Nanobody design against an archaeal PRC-barrel domain protein

Target, a PRC-barrel domain protein from Archaeoglobi: MIGEISTLLGLKVYTDEGRYVGVVKDLVLDVENRRIKSLAISDYNKTLINSKAKGVLIPYRLVKAVGDIVIVKDVFKAKKEED

Starting nanobody (VHH): QVQLVETGGGLVQPGGSLRLSCTASGFLLFLADSRWVRQAPGKGLEWLSGITALEGTTTYADSVKGRFTISRDNAKNTLYLQMNSLQPDDTAVYFCAADLGGGGRSPGTFSPSDYWGQGTQVTVSS

In silico complex, binder last:
């Protein structure tokens, strides 16, 4: 278990264009390689993520920065979301 | 929470066509490297085709190139495999699989740690 993993729980997630994405509720770990595979987010922005699931996985490779919030690469285009 | 569900399998005559669908929930297929894999009776798993996250670059195994087409509908969160010119040796259980953690550059790969559907049976028989 990585000791800093718990600091991600509860953080708000924004894109690098300032768009709100959601809240980190859980993490999916790659135990074999000792890394975070995905963020499980809740309370997510339905404009960006069209889903009925309670939680949605975001690949950790999209994370650009972690501090008081999590910043992810903005791959969430409105046309792609509606497409 | 995460689920992949394949549909569209069935019985088809040689030379026929089928379109398989794989609908995802709990993640966006647009953000995953996705693939189709099959298992013929008594044989191991065979990777057939892949489509990359974001860019949607498609790749195919030589055994299906020209006959099968992978595609992704991001609005429906659904992966497709169009299978044409089916032959008896295409008889297998067909699985979709998705990888959220790798930006893999090896299109012919799949892993037990991918998310997998339960599979759909395709039978090609006269």
């Amino acid at each position: 278990m990585i000791g800093e993993i718990s600091t991600l729980l509860g953080l708000k997630v924004y894109t690098d264009e300032g768009r709100y994405v959601g809240v980190v509720k859980d993490l999916v770990l790659d135990v074999e390689n000792r890394r975070i595979k995905s963020l499980a987010i809740s309370d997510y922005n339905k404009t960006l993520i069209n889903s009925k699931a309670k939680g949605v996985l975001i690949p950790y490779r999209l994370v650009k920065a972690v501090g008081d919030i999590v910043i992810v690469k903005d791959v969430f285009k409105a046309k792609k979301e509606e497409d | 929470q995460v689920q992949l569900v394949e549909t569209g399998g069935g019985l088809v005559q040689p030379g026929g066509s089928l379109r398989l669908s794989c609908t995802a929930s709990g993640f966006l297929l647009f953000l995953a490297d996705s693939r189709w894999v099959r298992q013929a009776p008594g044989k191991g798993l065979e990777w057939l085709s892949g489509i990359t996250a974001l860019e949607g670059t498609t790749t195919y195994a030589d055994s299906v190139k020209g006959r099968f087409t992978i595609s992704r509908d991001n609005a429906k969160n659904t992966l497709y495999l169009q299978m044409n010119s089916l032959q008896p040796d295409d008889t297998a259980v067909y699985f979709c699989a998705a990888d959220l953690g790798g930006g893999g550059r090896s299109p012919g790969t799949f892993s037990p740690s991918d998310y997998w559907g339960q599979g759909t049976q395709v039978t090609v028989s006269s």

The site centered on target strand residues Leu57 and Pro59 and the adjoining helical residues Arg61 and Leu62. Binder Val2, Leu100 and Tyr115 gathered around Leu57, and binder Gly26 formed a backbone-to-backbone hydrogen bond with it. Target Lys37 and the loop residues Ile49 and Val75 provided further contacts. Numbering is sequential along each chain and follows no antibody scheme. All structures and binding effects described here were computed, not measured.

1. L54Y, in CDR2, was predicted to diminish binding. The binder's Leu54 had rested against target Val75, but the tyrosine candidate could not be placed reliably, so its contacts were unknown. A larger, more polar ring may have suited this spot poorly. The parent sequence, meaning the best design so far, stayed unchanged.

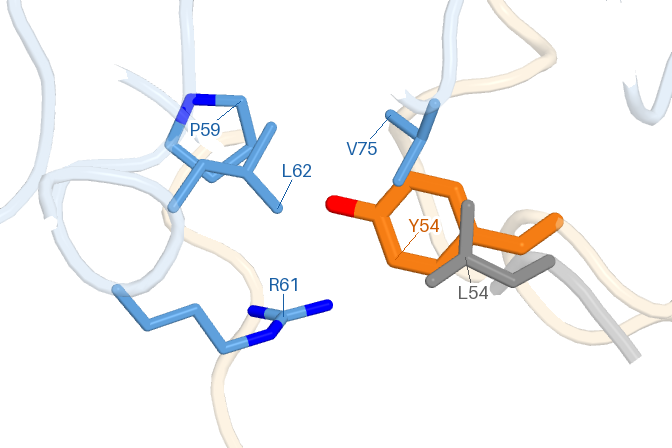
L54Y near target Pro59, Arg61, Leu62 and Val75, with the old side chain in gray, the new one in orange and target residues in blue. Dashes in these pictures mark polar contacts in a single prediction; the discussion ignores those that don't recur across predictions.

2. L100S, in CDR3, was expected to hurt. Leucine had covered target Leu57 and Pro59, whereas serine yielded no dependable model of the complex. A small hydroxyl side chain was probably a poor partner for that nonpolar patch, and leucine remained.

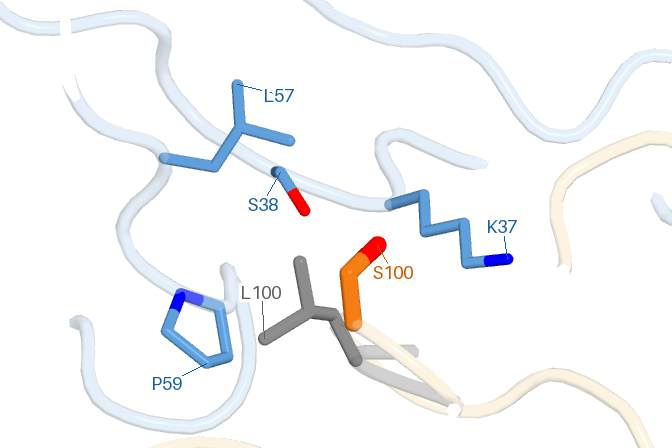
L100S with target Lys37, Ser38, Leu57 and Pro59.

3. G103R, also in CDR3, left predicted binding about the same. Glycine had made no persistent contact, while arginine lay against target Arg35. Repulsion between the positive charges may have offset the added packing. The replacement was not kept.

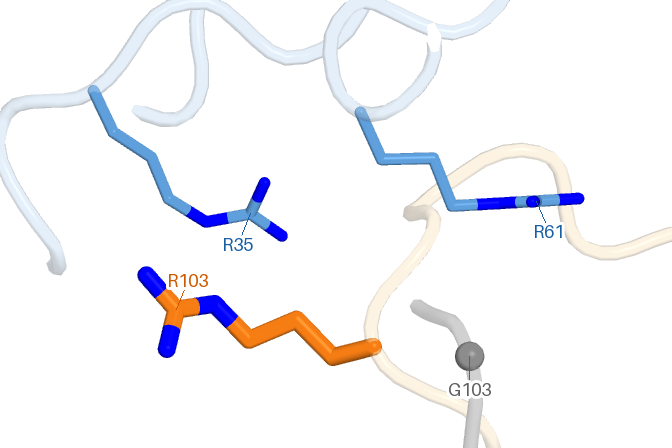
G103R with target Arg35 and Arg61.

4. F30Y, in CDR1, was predicted to boost binding. Phenylalanine had touched target Val75; tyrosine instead lay along Phe76 and Lys77 and hydrogen-bonded to the Lys77 backbone. Binder Leu28 also reached target Phe76, and binder Leu54 gained a backbone hydrogen bond to target Lys77. The added hydroxyl plausibly anchored the ring to this target loop. This candidate became the parent sequence.

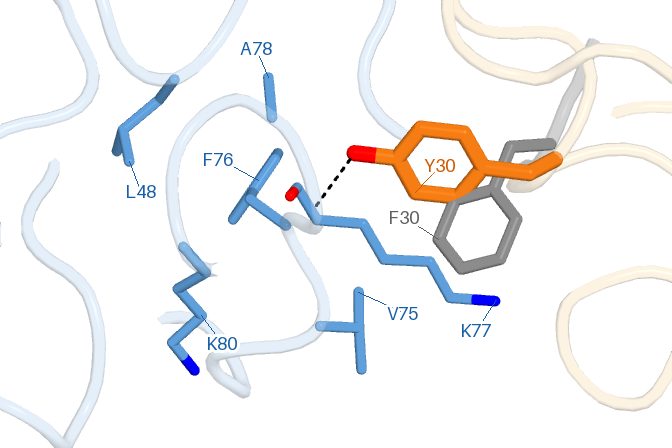
F30Y beside target Val75, Phe76, Lys77 and their neighbors.

5. L100V was favored by the calculation. Valine preserved the contacts with target Leu57 and Pro59, though not the backbone hydrogen bond that Leu100 made to target Arg61 in the parent sequence. Binder Asp99 gained a salt bridge with target Lys37, while binder Leu31, Leu54 and Ser113 lost backbone hydrogen bonds to target Arg61, Lys77 and Lys37, respectively. Together with the serine result, this suggested a need for a nonpolar side chain, with a compact one perhaps letting CDR3 settle better. Val100 was carried forward alongside Tyr30.

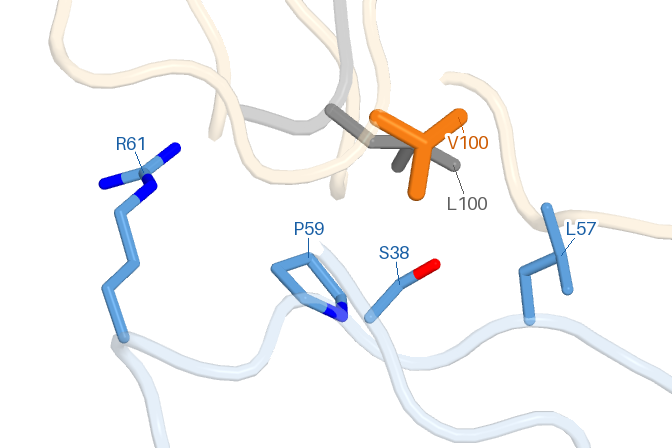
L100V with target Ser38, Leu57, Pro59 and Arg61.

6. Y30I was predicted to impair binding severely. It removed the ring that lay on target Phe76 and Lys77, along with the hydroxyl available to the Lys77 backbone. No trustworthy pose emerged for isoleucine, but the outcome suggested that hydrophobicity alone was insufficient here. Tyrosine stayed.

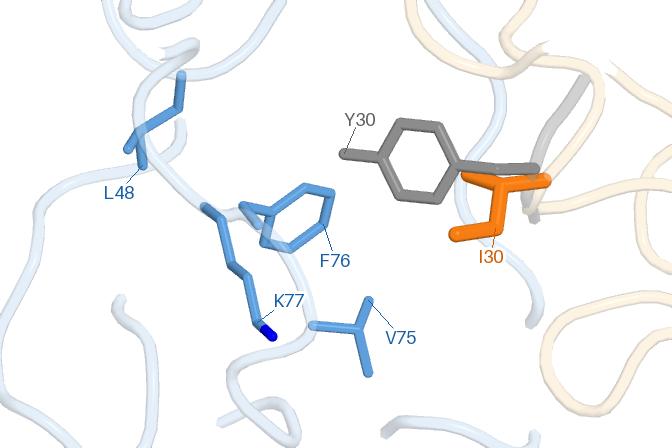
Y30I with target Leu48, Val75, Phe76 and Lys77.

7. With G101P, in CDR3, the nanobody was predicted to bind much more weakly. Glycine's backbone had hydrogen-bonded to target Arg35. Proline instead met target Leu57 and Pro59, and binder Gly102 took over the bond. However, the Asp99 salt bridge to target Lys37 disappeared, and binder Val2 and Leu31 lost contact with target Leu57 and Leu62, respectively. Proline's constrained backbone probably reshaped the loop at the expense of the wider interface, and it was discarded.

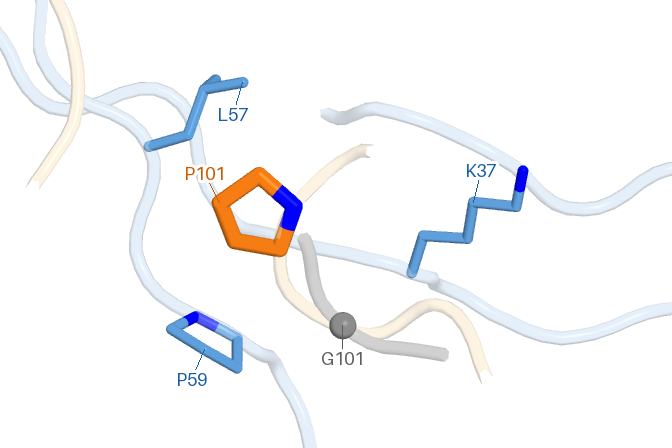
G101P with target Lys37, Leu57 and Pro59.

8. G103D made no appreciable difference to predicted binding. Glycine had grazed target Arg35 in the parent sequence, and aspartate only brushed target Arg61. Since neither charge had helped, position 103 appeared peripheral, and glycine was retained.

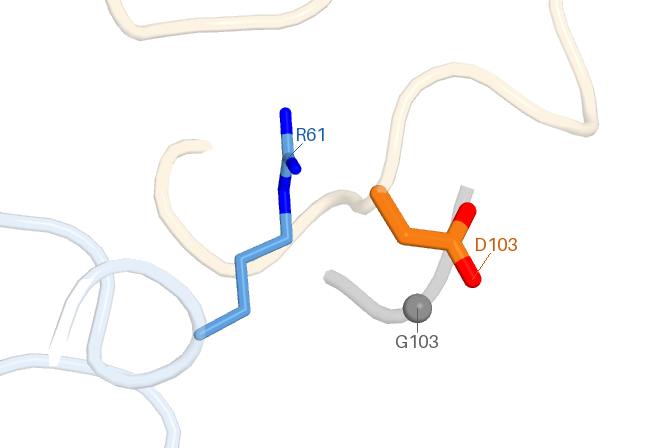
G103D near target Arg61, with the old binder laid onto the new pose.

9. S34A, in CDR1, was neutral in the calculation. Neither residue held a lasting contact with the target, so removing the hydroxyl presumably cost the interface nothing. The parent sequence kept serine.

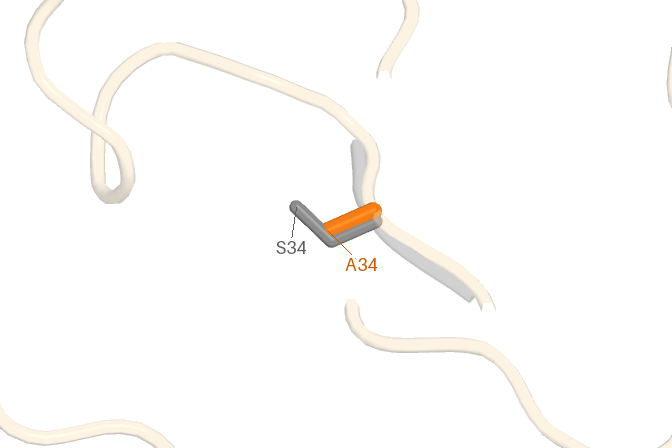
S34A, with no target residue near enough to be drawn.

10. L54W was strongly disfavored by the calculation. Tryptophan maintained leucine's contact with target Val75 and also reached target Leu62, but binder Leu31 lost its own contact with Leu62. The bulky ring may have crowded out a useful neighbor, an interpretation consistent with the tyrosine result. Leucine remained in place.

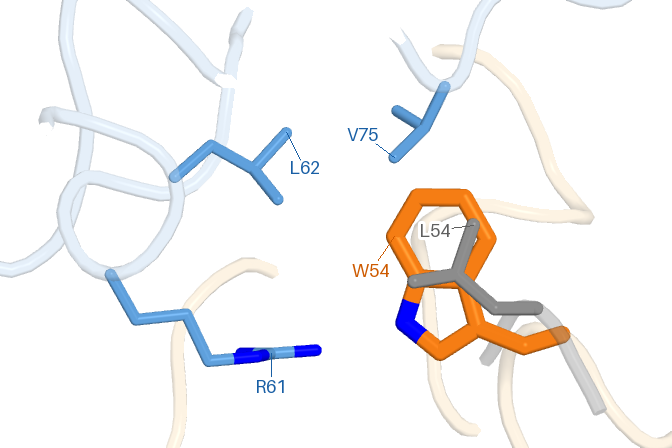
L54W with target Arg61, Leu62 and Val75.

11. L31M, in CDR1, was expected neither to help nor to hurt. Leucine had sat on target Pro59 and Leu62, and the flexible methionine extended to Ile58 and Phe76 as well. Both apparently served this hydrophobic surface adequately, and methionine was not adopted.

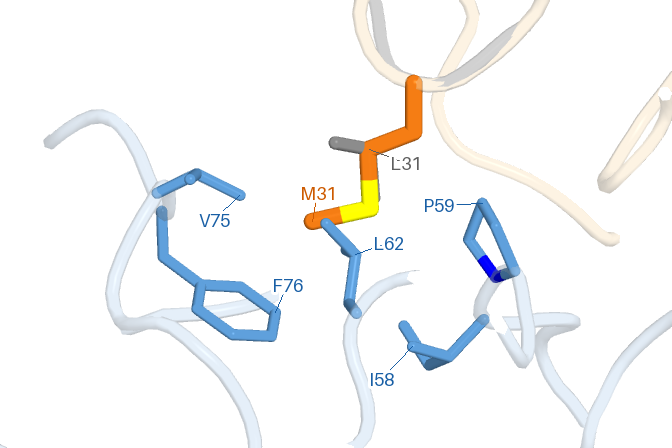
L31M among target Ile58, Pro59, Leu62, Val75 and Phe76.

12. A53W, in the binder's CDR2, was predicted to improve binding. Alanine had scarcely reached target Arg61, whereas tryptophan spread across Pro59, Arg61 and Leu62. A broad indole ring can cover both nonpolar side chains and the aliphatic stem of an arginine. Unlike tryptophan at position 54, it cost no contact elsewhere, which suggested that it filled vacant space. Trp53 joined Tyr30 and Val100 in the parent sequence.

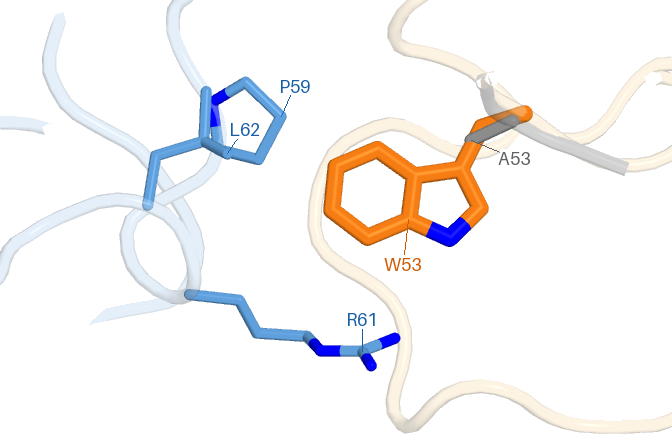
A53W with target Pro59, Arg61 and Leu62.

13. The L31I candidate was predicted to bind more weakly. Isoleucine kept target Pro59 and Leu62 and added Ile58, but neighboring binder Tyr30 lost its hydrogen bond to the target Lys77 backbone while gaining contact with Val75. Branching close to the backbone may have nudged CDR1 out of position. The replacement was dropped.

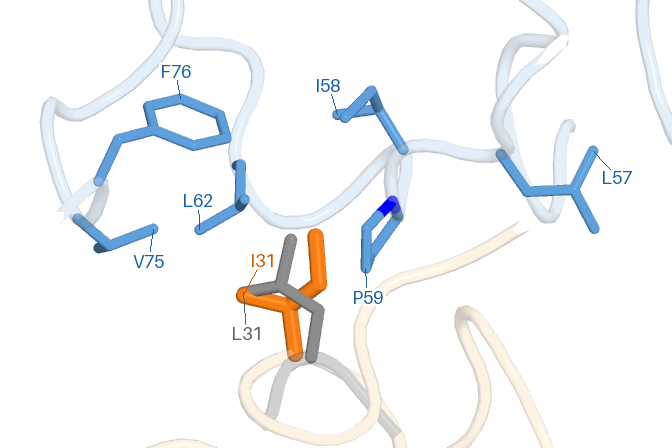
L31I among target Leu57, Ile58, Pro59, Leu62, Val75 and Phe76.

14. L54S was expected to hurt considerably. Serine gave up the contact with target Val75 and only skimmed Lys77. Binder Trp53 also slipped off target Pro59, although binder Leu31 regained a backbone hydrogen bond to target Arg61. With two aromatic residues and a small polar one all disfavored, a medium aliphatic side chain seemed the best fit, and leucine stayed.

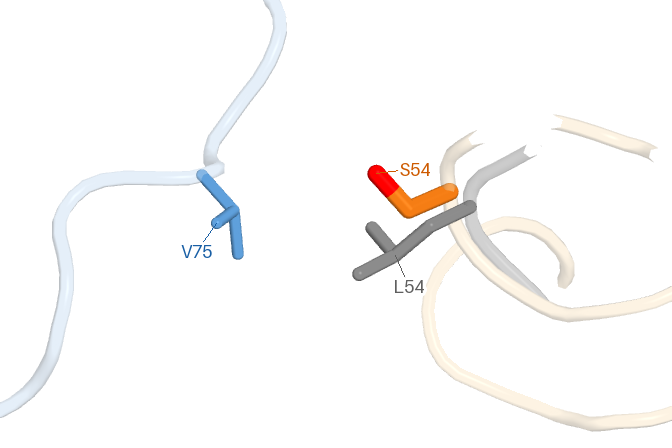
L54S beside target Val75.

15. G26V, in CDR1, was predicted to diminish binding sharply. The backbone hydrogen bond with target Leu57 survived, and valine added a contact with target Ala53. Yet binder Val2 separated from target Leu57, and binder Leu31 from target Leu62. Making room for a side chain probably disturbed the seating of the nanobody, so glycine was retained.

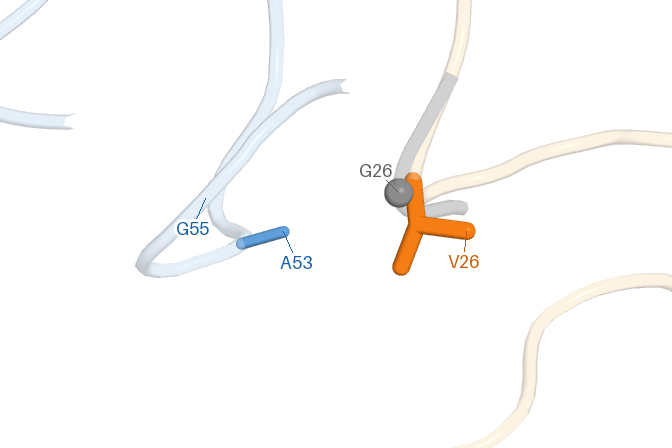
G26V near target Ala53 and Gly55.

16. S113L, in CDR3, had little effect on predicted binding. Serine had hydrogen-bonded to target Lys37; leucine leaned on target Asp30 and Lys37 and bonded to the latter through its backbone. The exchange appeared roughly even and was not carried forward.

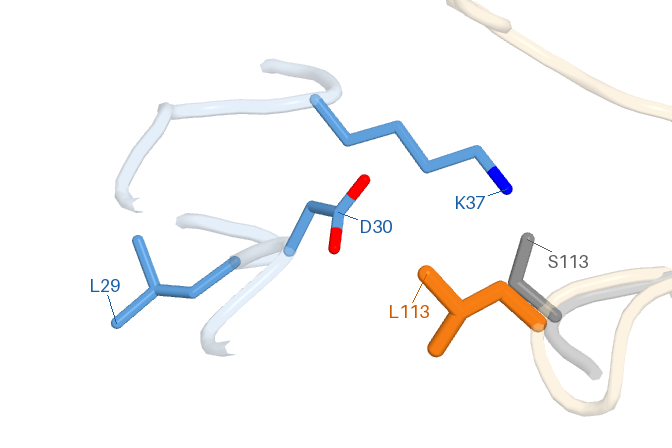
S113L with target Leu29, Asp30 and Lys37.

17. L31F was predicted to bind about as well as the parent sequence. Phenylalanine added target Ile58, Val75 and Phe76 to leucine's contacts with Pro59 and Leu62. Binder Phe27 reached target Leu57, and binder Val100 gained a backbone hydrogen bond to target Lys37. Meanwhile, binder Leu28 left target Phe76, and binder Tyr30 switched its hydrogen bond from the backbone of target Lys77 to that of Val75. Gains and losses may have canceled, and leucine was kept.

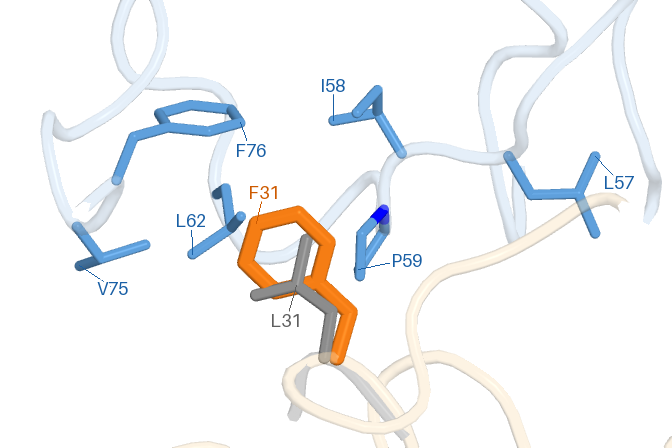
L31F among target Leu57, Ile58, Pro59, Leu62, Val75 and Phe76.

The best design was candidate 12, which combined F30Y, A53W and L100V. It was predicted to bind far more tightly than the starting nanobody, and its interface was modelled with confidence.

Final sequence: QVQLVETGGGLVQPGGSLRLSCTASGFLLYLADSRWVRQAPGKGLEWLSGITWLEGTTTYADSVKGRFTISRDNAKNTLYLQMNSLQPDDTAVYFCAADVGGGGRSPGTFSPSDYWGQGTQVTVSS

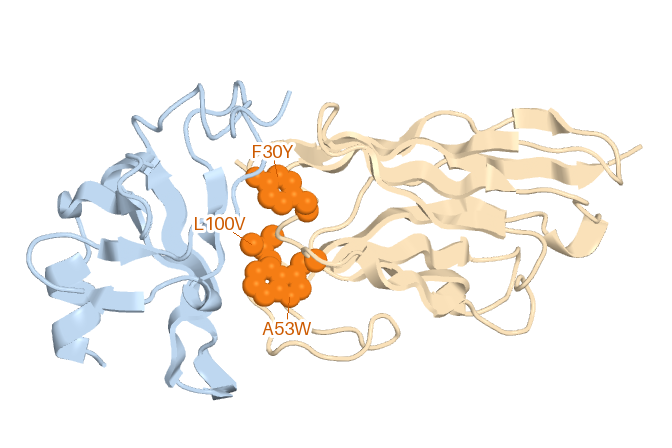
The whole final complex, with the target in pale blue, the binder in pale orange and the side chains that differ from the start as orange spheres.

Overall, the predictions favored nonpolar coverage of target Leu57, Pro59 and Leu62, together with a hold on the target loop from Val75 to Lys77. On the binder, that meant a compact valine at 100, a broad aromatic ring at 53, leucine at 54 and a hydrogen-bonding tyrosine at 30. Position 31 accepted leucine, methionine or phenylalanine more readily than isoleucine. Binder Val2, Leu28 and Tyr115 supplied further packing, and binder Asp99 paired with target Lys37, although these positions were never varied. The replacements tried at binder positions 34, 103 and 113 mattered little.

The predictions argued against serine at binder positions 54 and 100, large rings at 54, isoleucine at 30, valine in place of Gly26 and proline in place of Gly101. They favored side chains that fitted the available space while leaving their neighbors' hydrophobic contacts intact.